# Reading a nanobody's interface with dephospho-CoA kinase

Dephospho-CoA kinase catalyses the last step of coenzyme A biosynthesis. The version targeted here comes from Rhodobacterales, and the site is a mostly helical surface where hydrophobic patches lie among many charged side chains.

Target sequence: MKQRPYILGLTGSIGMGKSTTAERFADRGIPVWDADATVHQLYSGDTPAVRQIAEMLPEAVENKTVNRDTLKAAIAKDQSILKKLEQIVQPLIAQSRADFVAEARDNDVDIVIIDHPLLLESSSERYCDGVLVVTIDAAEQRRRVLERGTMDEKTLEIILAKQMPDAEKRKRADFIVETTTPEAAERQVDAVIAKIKDSCNA

The binder is a nanobody of 116 residues, with three variable loops (CDR1, CDR2 and CDR3) on a supporting framework.

Starting sequence: QVQLVESGGGLVRTGGSLRLSCAASGSLLSRGIVKWYRQAPGLQREWIATIEKDGSTLYASSVEGRFTGSRENEETVYLYLNNLEPEDTAVYYCEVILPSLQISYWGQGTQVTVSS

Predicted complex (target, then binder):
Amino acid sequence: MKQRPYILGLTGSIGMGKSTTAERFADRGIPVWDADATVHQLYSGDTPAVRQIAEMLPEAVENKTVNRDTLKAAIAKDQSILKKLEQIVQPLIAQSRADFVAEARDNDVDIVIIDHPLLLESSSERYCDGVLVVTIDAAEQRRRVLERGTMDEKTLEIILAKQMPDAEKRKRADFIVETTTPEAAERQVDAVIAKIKDSCNA
Amino acid sequence: QVQLVESGGGLVRTGGSLRLSCAASGSLLSRGIVKWYRQAPGLQREWIATIEKDGSTLYASSVEGRFTGSRENEETVYLYLNNLEPEDTAVYYCEVILPSLQISYWGQGTQVTVSS
């Protein structure tokens, strides 16, 4: 039986360069499982989740897409729905994650990434062998987010208040990637890969 | 109509203690991860504690050793605030997160005021 890959959890606050860092691992042949993308995919199109949710709560589904605000409202009105929704969605997420790890093992992949923006906040690090936090100083974080033009300063502060502070994330990290420049980030990604491979060989 | 309701705040002297409650009917709290935050006047809301579904806890460094979170039952989670200092004065909020569904709910907050 092939050896199970090392599962590295990847997280970081908004604007820290998490998505770019995930791409750097992917460019090196390290598969990435994206927690947010997985749920988004389950909620869109002809999926078991969309079909089953449409059956029990048709108002939450429009154009084969689940509306999260409608789910929130329905649960608030009748909490018996919550258990049913979890029974639909949780097994599908778990299967997606398990299939991802199994495929990596079958292809002799040494390392895989679980990309999860709320990794620590949702206690999902328990599925990981180590945690990588992507970071940059707060001034640069702010500059990057605001220069995108997709949100104002007030909205950014609301989002940041909902996240575990970067400093608290870093205390819980096994690895850190500071995204000061593309070249520095690439070197740090390579160093993380090397450290993991050395620990697996020891 | 169902919302998270924080309670237990109030005025307390330095060194005192309070027990905050986060309550919701049904199984919302027992099926979710519960987080506590506080917001002092003019400052950003800050995370201070997480109570996982299995009851294990995480704390911000600023409150570790003084604050303790626990689950009372399916409808109530507590945050015990001990050795309070004036710097702990804030509105305290709870949030329940249902990560697999990508939704969360917030309470409206409870005021804690610590006097010297």

All structures and outcomes here are computed predictions about the interface, not measurements. Residues are numbered sequentially along each chain, without an antibody numbering scheme. Each mutant is built on the best design so far, the incumbent, and compared with it. Changes carry forward only when the mutant becomes the new incumbent.

## Contacts across the three loops

In the binder's CDR1, Ser27 makes a backbone hydrogen bond to target Gln79. Where does the S27Y mutant stand relative to the starting design?

Prediction: About level. Tyr27 keeps the bond and rests against Gln79, but the added contact seems to be worth little. The starting design remains the incumbent.

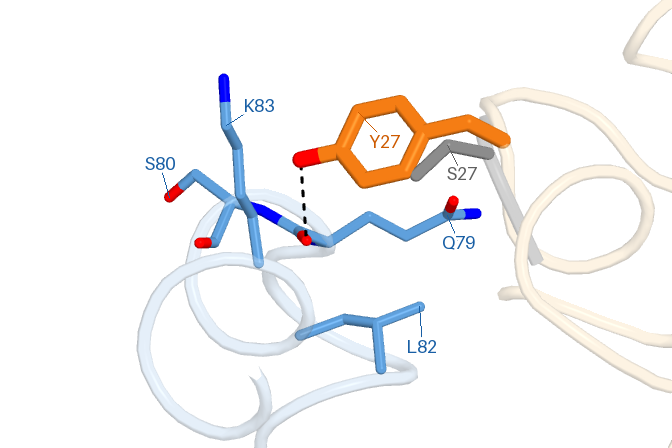
S27Y, with the old side chain in gray, the new one in orange, and target Gln79, Ser80, Leu82 and Lys83 in blue. These views use one predicted model apiece and draw its polar contacts as dashes; some don't hold up in repeat predictions, and the text doesn't count them.

Asp54, in CDR2, has no steady contact with the target. What happens to binding with D54E?

Prediction: It improves. Glu54 forms a salt bridge with target Arg126, probably because its extra methylene brings the charge within reach. Binder Gln44 also gains a hydrogen bond to target Glu157. This mutant becomes the incumbent.

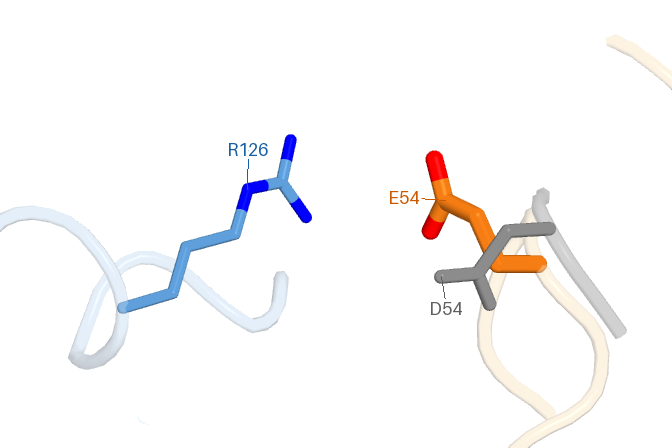
D54E beside target Arg126.

Leu101, in CDR3, lies against target Leu85 and Val89, and its backbone hydrogen-bonds to target Tyr43. What happens to affinity when L101I is introduced?

Prediction: Affinity falls. Ile101 keeps the same partners, so those contacts do not explain the loss. Branching nearer the backbone may nudge the loop: binder Ile103 trades target Arg68 for Leu71. The bond from binder Gln44 also disappears.

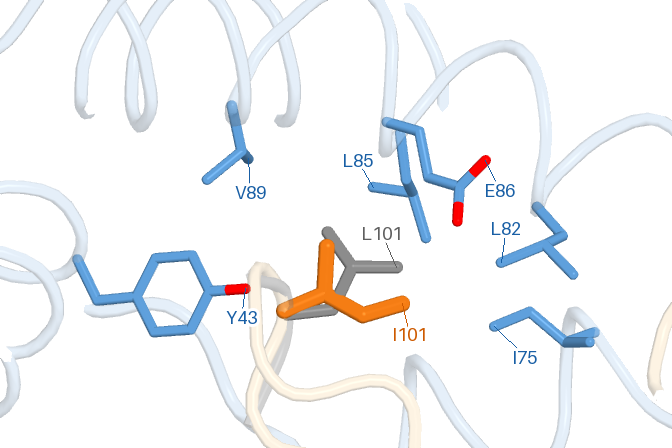
L101I among target Tyr43, Leu82, Leu85, Glu86 and Val89.

Tyr59, in CDR2, only grazes target Glu168. Is binding stronger or weaker with Y59N?

Prediction: Neither; about equal. Asn59 has only glancing contact with target Glu168 and Arg172, suggesting that the ring contributes little. Binder Lys35 and Gln44 lose contacts at no evident cost.

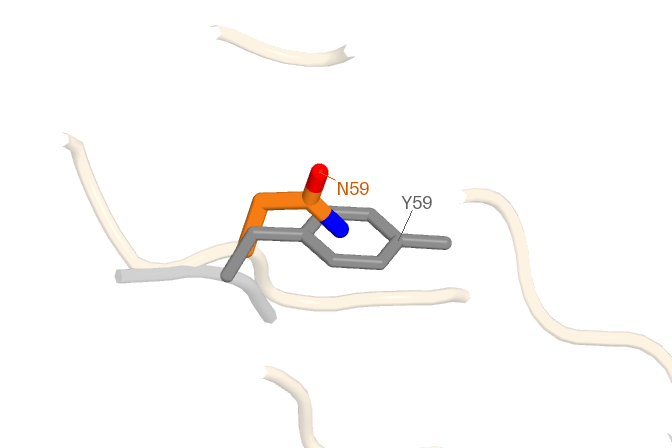
Y59N, with no target residue near enough to draw.

Also in CDR2, Glu52 touches and hydrogen-bonds to target Ser123 while sitting near the like charge of target Glu125. Its neighbour Lys53 has no steady partner. Say we make E52R and K53R together: gain, loss or no real change?

Prediction: Gain. Arg52 keeps the Ser123 contacts, forms a salt bridge with Glu125 and hydrogen-bonds to the backbone of target Leu120. Arg53 merely brushes target Gln90. Binder Leu58 now reaches Leu120, and binder Glu54 exchanges its salt bridge for a hydrogen bond to Ser123.

Turning repulsion into attraction at position 52 is a plausible reason, though neither change is tested alone. Both enter the incumbent.

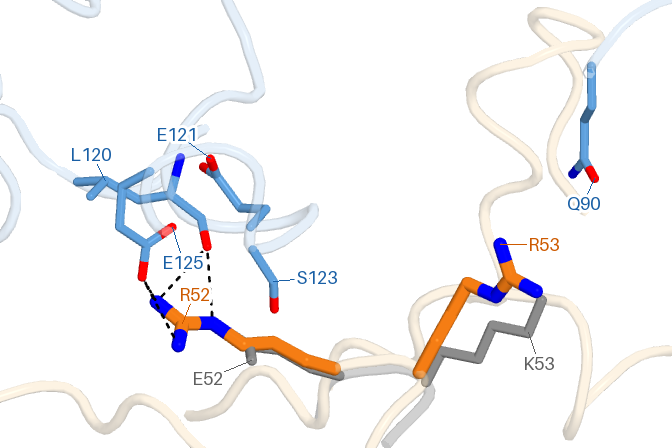
E52R and K53R with target Gln90, Leu120, Glu121, Ser123 and Glu125.

## CDR3 and the helices it faces

Binder Pro99 makes only slight contact with target Leu118. Is binding preserved in the P99A mutant?

Prediction: Yes, essentially preserved. Ala99 touches Leu118 just as lightly, while binder Leu101 loses contact with target Glu86. Proline's rigid ring appears dispensable, but with no gain the incumbent keeps it.

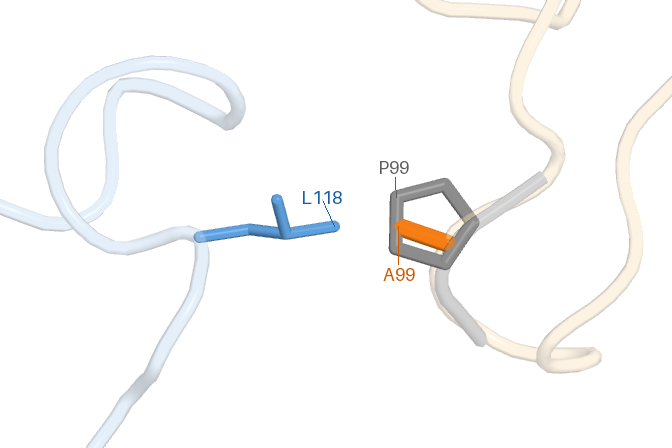
P99A beside target Leu118.

Next door, binder Leu98 rests on target Leu82. Where does L98F stand against the incumbent?

Prediction: Ahead. Phe98 still meets Leu82, and binder Pro99 settles against target Leu118. The larger ring may fill this space better, enough to offset the backbone hydrogen bonds lost by binder Val2 and Ser27. This is the new incumbent.

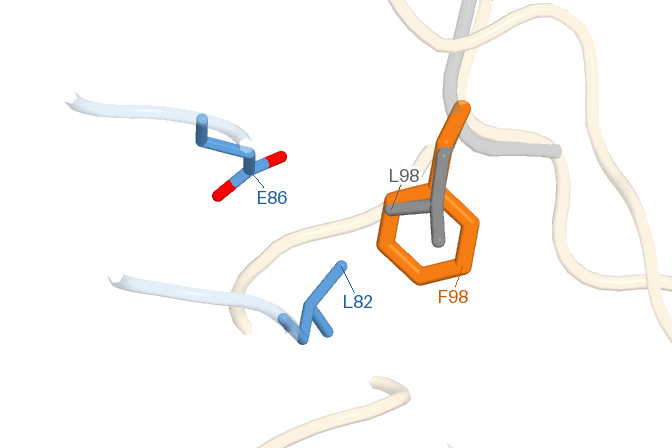
L98F with target Leu82 and Glu86.

Binder Leu101 now touches target Leu85, Glu86 and Val89, with its backbone still bonded to target Tyr43. What happens to binding if we go with L101H?

Prediction: It gets much weaker. His101 hydrogen-bonds to Tyr43 and stays against Leu85 and Val89, but no longer Glu86. A polar ring probably suits this greasy patch poorly. Since isoleucine also falls short, shape seems to matter along with hydrophobicity.

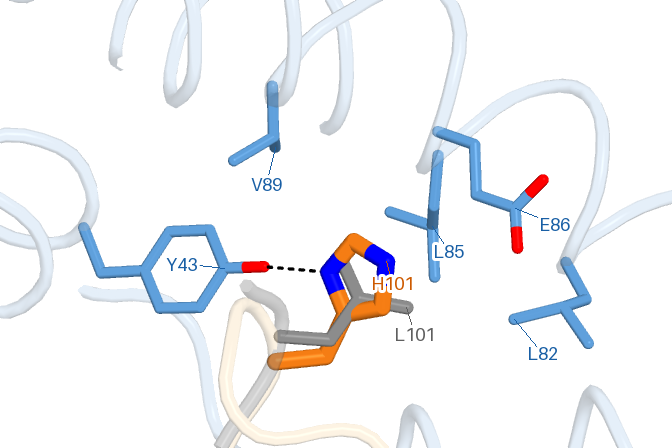
L101H among target Tyr43, Leu82, Leu85, Glu86 and Val89.

Binder Ile103 leans on target Lys72. What does I103Q do to affinity?

Prediction: Affinity falls sharply. The mutant cannot be placed reliably on the target, so its contacts are unknown. One possibility is that the loop needs a nonpolar side chain against the hydrocarbon stem of Lys72, and an amide is a poor substitute.

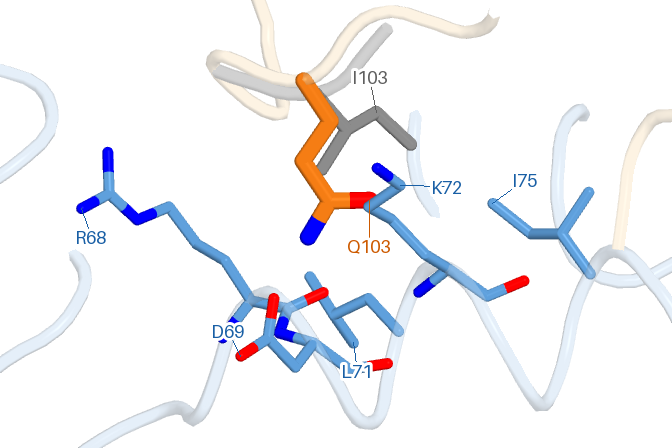
I103Q, overlaid on the earlier design's pose, with target Arg68, Asp69, Leu71, Lys72 and Ile75.

Binder Ser104 hydrogen-bonds to target Lys72 through its backbone. Which word fits binding in the S104I mutant, stronger or weaker?

Prediction: Weaker. The backbone bond survives, but framework Trp106 loses contact with target Lys162, and new contacts elsewhere do not compensate. A bulky, branched residue may alter how the end of the loop sits.

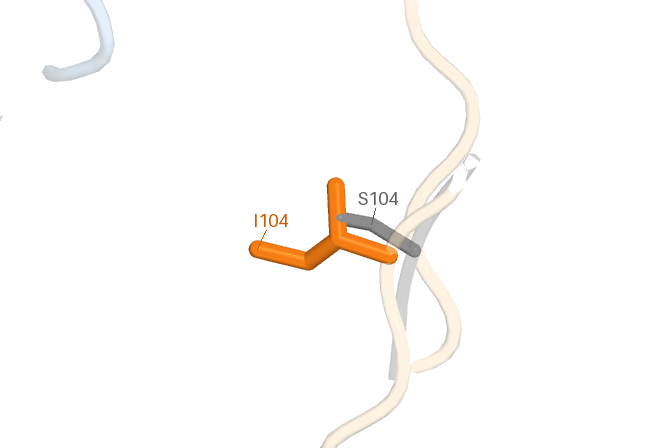
S104I, with no target residue close enough to show.

Back at position 98, the binder's phenylalanine lies against target Leu82. Say we introduce F98D: gain, loss or no real change?

Prediction: A large loss. Asp98 gives up Leu82 and sits against the negatively charged target Glu86, while binder Pro99 slips off target Leu118. The likely cost is charge repulsion on top of lost hydrophobic contact.

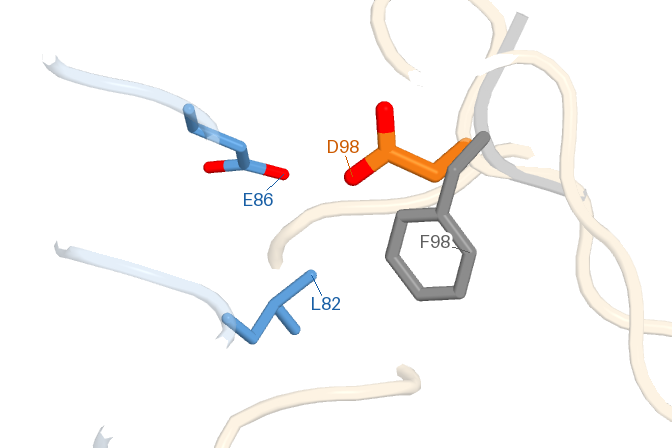
F98D with target Leu82 and Glu86.

F98E replaces the same ring, the partner of target Leu82, with a longer acid. Is binding preserved?

Prediction: No, it is reduced. Glu98 also sits against target Glu86, and the contacts with target Leu82 and Leu118 made by positions 98 and 99 go again. A new hydrogen bond to target Gln90 may explain why glutamate costs less than aspartate.

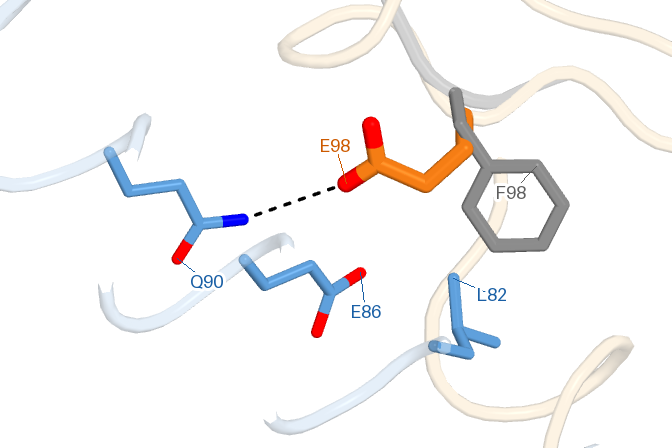
F98E with target Leu82, Glu86 and Gln90.

S104P puts proline in place of the binder serine whose backbone bonds to target Lys72. Where does this mutant stand?

Prediction: Behind the incumbent. The bond persists, and the contacts offer no clear explanation. Proline and isoleucine both restrict the backbone and both bring binder Ile103 against target Leu71, so serine may allow a better loop shape.

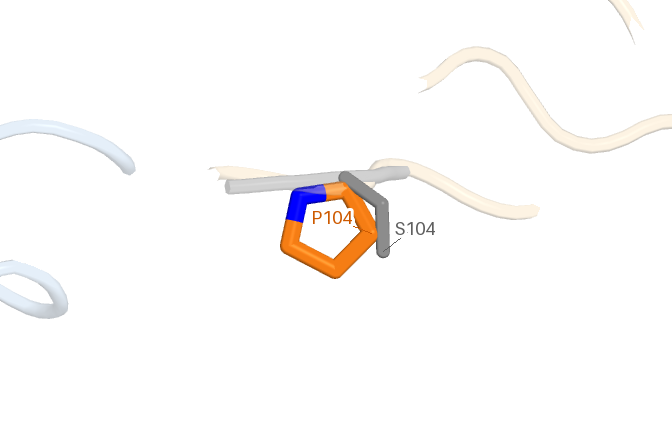
S104P, with no target residue within drawing range.

## CDR2 and the contacts around CDR3

In CDR2, Leu58 nestles against target Leu120, Met164 and Arg172. What happens to binding with L58P?

Prediction: It gets weaker. Pro58 retains only Met164. Its compact ring probably cannot span the patch that leucine covers, and it may also strain the backbone.

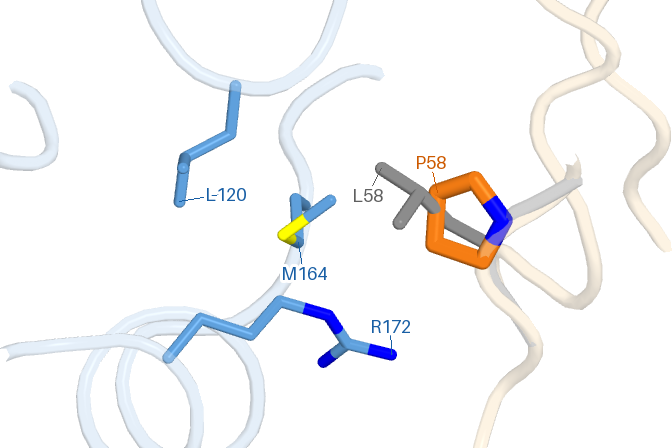
L58P with target Leu120, Met164 and Arg172.

In the current incumbent, Glu54 hydrogen-bonds to target Ser123 and again forms a salt bridge with target Arg126, while Phe98 meets target Leu82. What happens to affinity when E54D and F98L restore both starting residues?

Prediction: Affinity falls. Asp54 loses the salt bridge and scarcely reaches Ser123. Leu98 keeps Leu82, but binder Leu58, Tyr59 and Pro99 all lose contacts. This agrees with the earlier single changes, although the loss cannot be divided between the two.

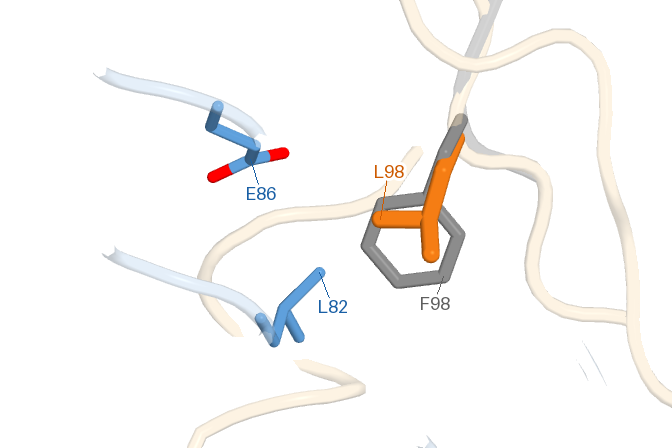
The F98L change with target Leu82 and Glu86.

Binder Tyr59 now makes a backbone hydrogen bond to target Arg172. Stronger or weaker with Y59I?

Prediction: Neither; roughly equal. Ile59 loses that bond and only skims target Glu168 and Arg172, while binder Ser27 and Gln102 gain hydrogen bonds. As with asparagine, the side chain here seems to matter little.

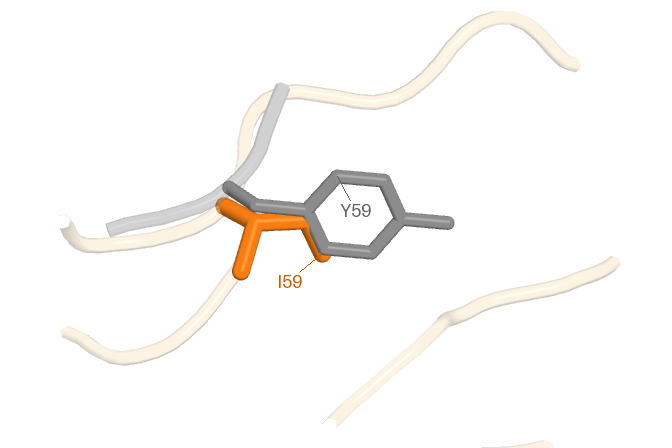
Y59I, with no target residue near enough to appear.

Arg31, in CDR1, lies against target Leu82 and Lys83 and forms a salt bridge with target Glu86. Ile103, in CDR3, touches target Lys72. Say we combine R31K and I103L: gain, loss or no real change?

Prediction: Loss. Lys31 keeps only Leu82, whereas Leu103 holds Lys72 and adds target Arg68 and Leu71. The missing salt bridge may outweigh the added packing, but either change could be responsible.

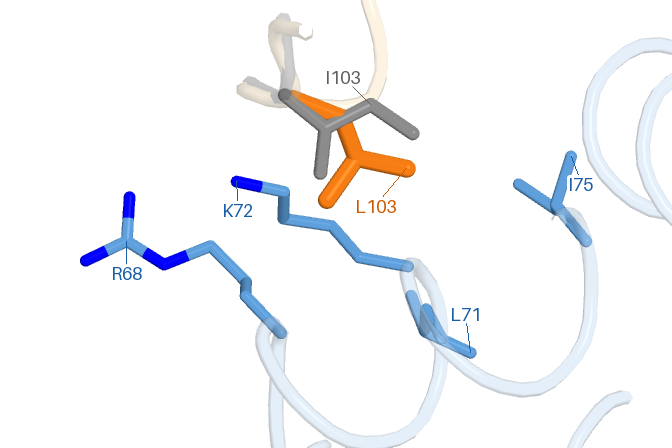
The I103L change with target Arg68, Leu71, Lys72 and Ile75.

## The whole interface

The best design overall carries E52R, K53R, D54E and L98F, and is predicted to bind far better than the start, with a confidently modelled interface.

Final sequence: QVQLVESGGGLVRTGGSLRLSCAASGSLLSRGIVKWYRQAPGLQREWIATIRREGSTLYASSVEGRFTGSRENEETVYLYLNNLEPEDTAVYYCEVIFPSLQISYWGQGTQVTVSS

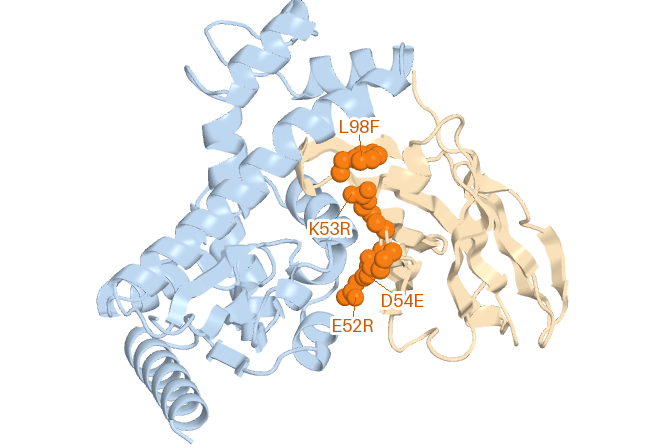
The final complex, with the target in pale blue, the binder in pale orange, and side chains that differ from the start as orange spheres.

In CDR3, the predictions favor well-fitted hydrophobic side chains: phenylalanine at 98 against target Leu82, leucine at 101 against target Leu85 and Val89, and isoleucine at 103 against target Lys72. In CDR2, they prefer leucine to proline at 58, where it covers target Leu120 and Met164.

Around these contacts, they favor complementary charges with enough reach. Glutamate at 54 reaches target Arg126 where aspartate does not. Arginines at 52 and 31 pair with target Glu125 and Glu86 respectively, though the evidence for each comes from paired changes. Binder positions 27, 59 and 99 tolerate the substitutions tried.

The predictions argue against acids at 98, histidine or isoleucine at 101, glutamine at 103, and isoleucine or proline at 104. A design can keep most of its contacts and still be predicted to bind less well, so look at the shape and charge of each side chain as well as what it touches.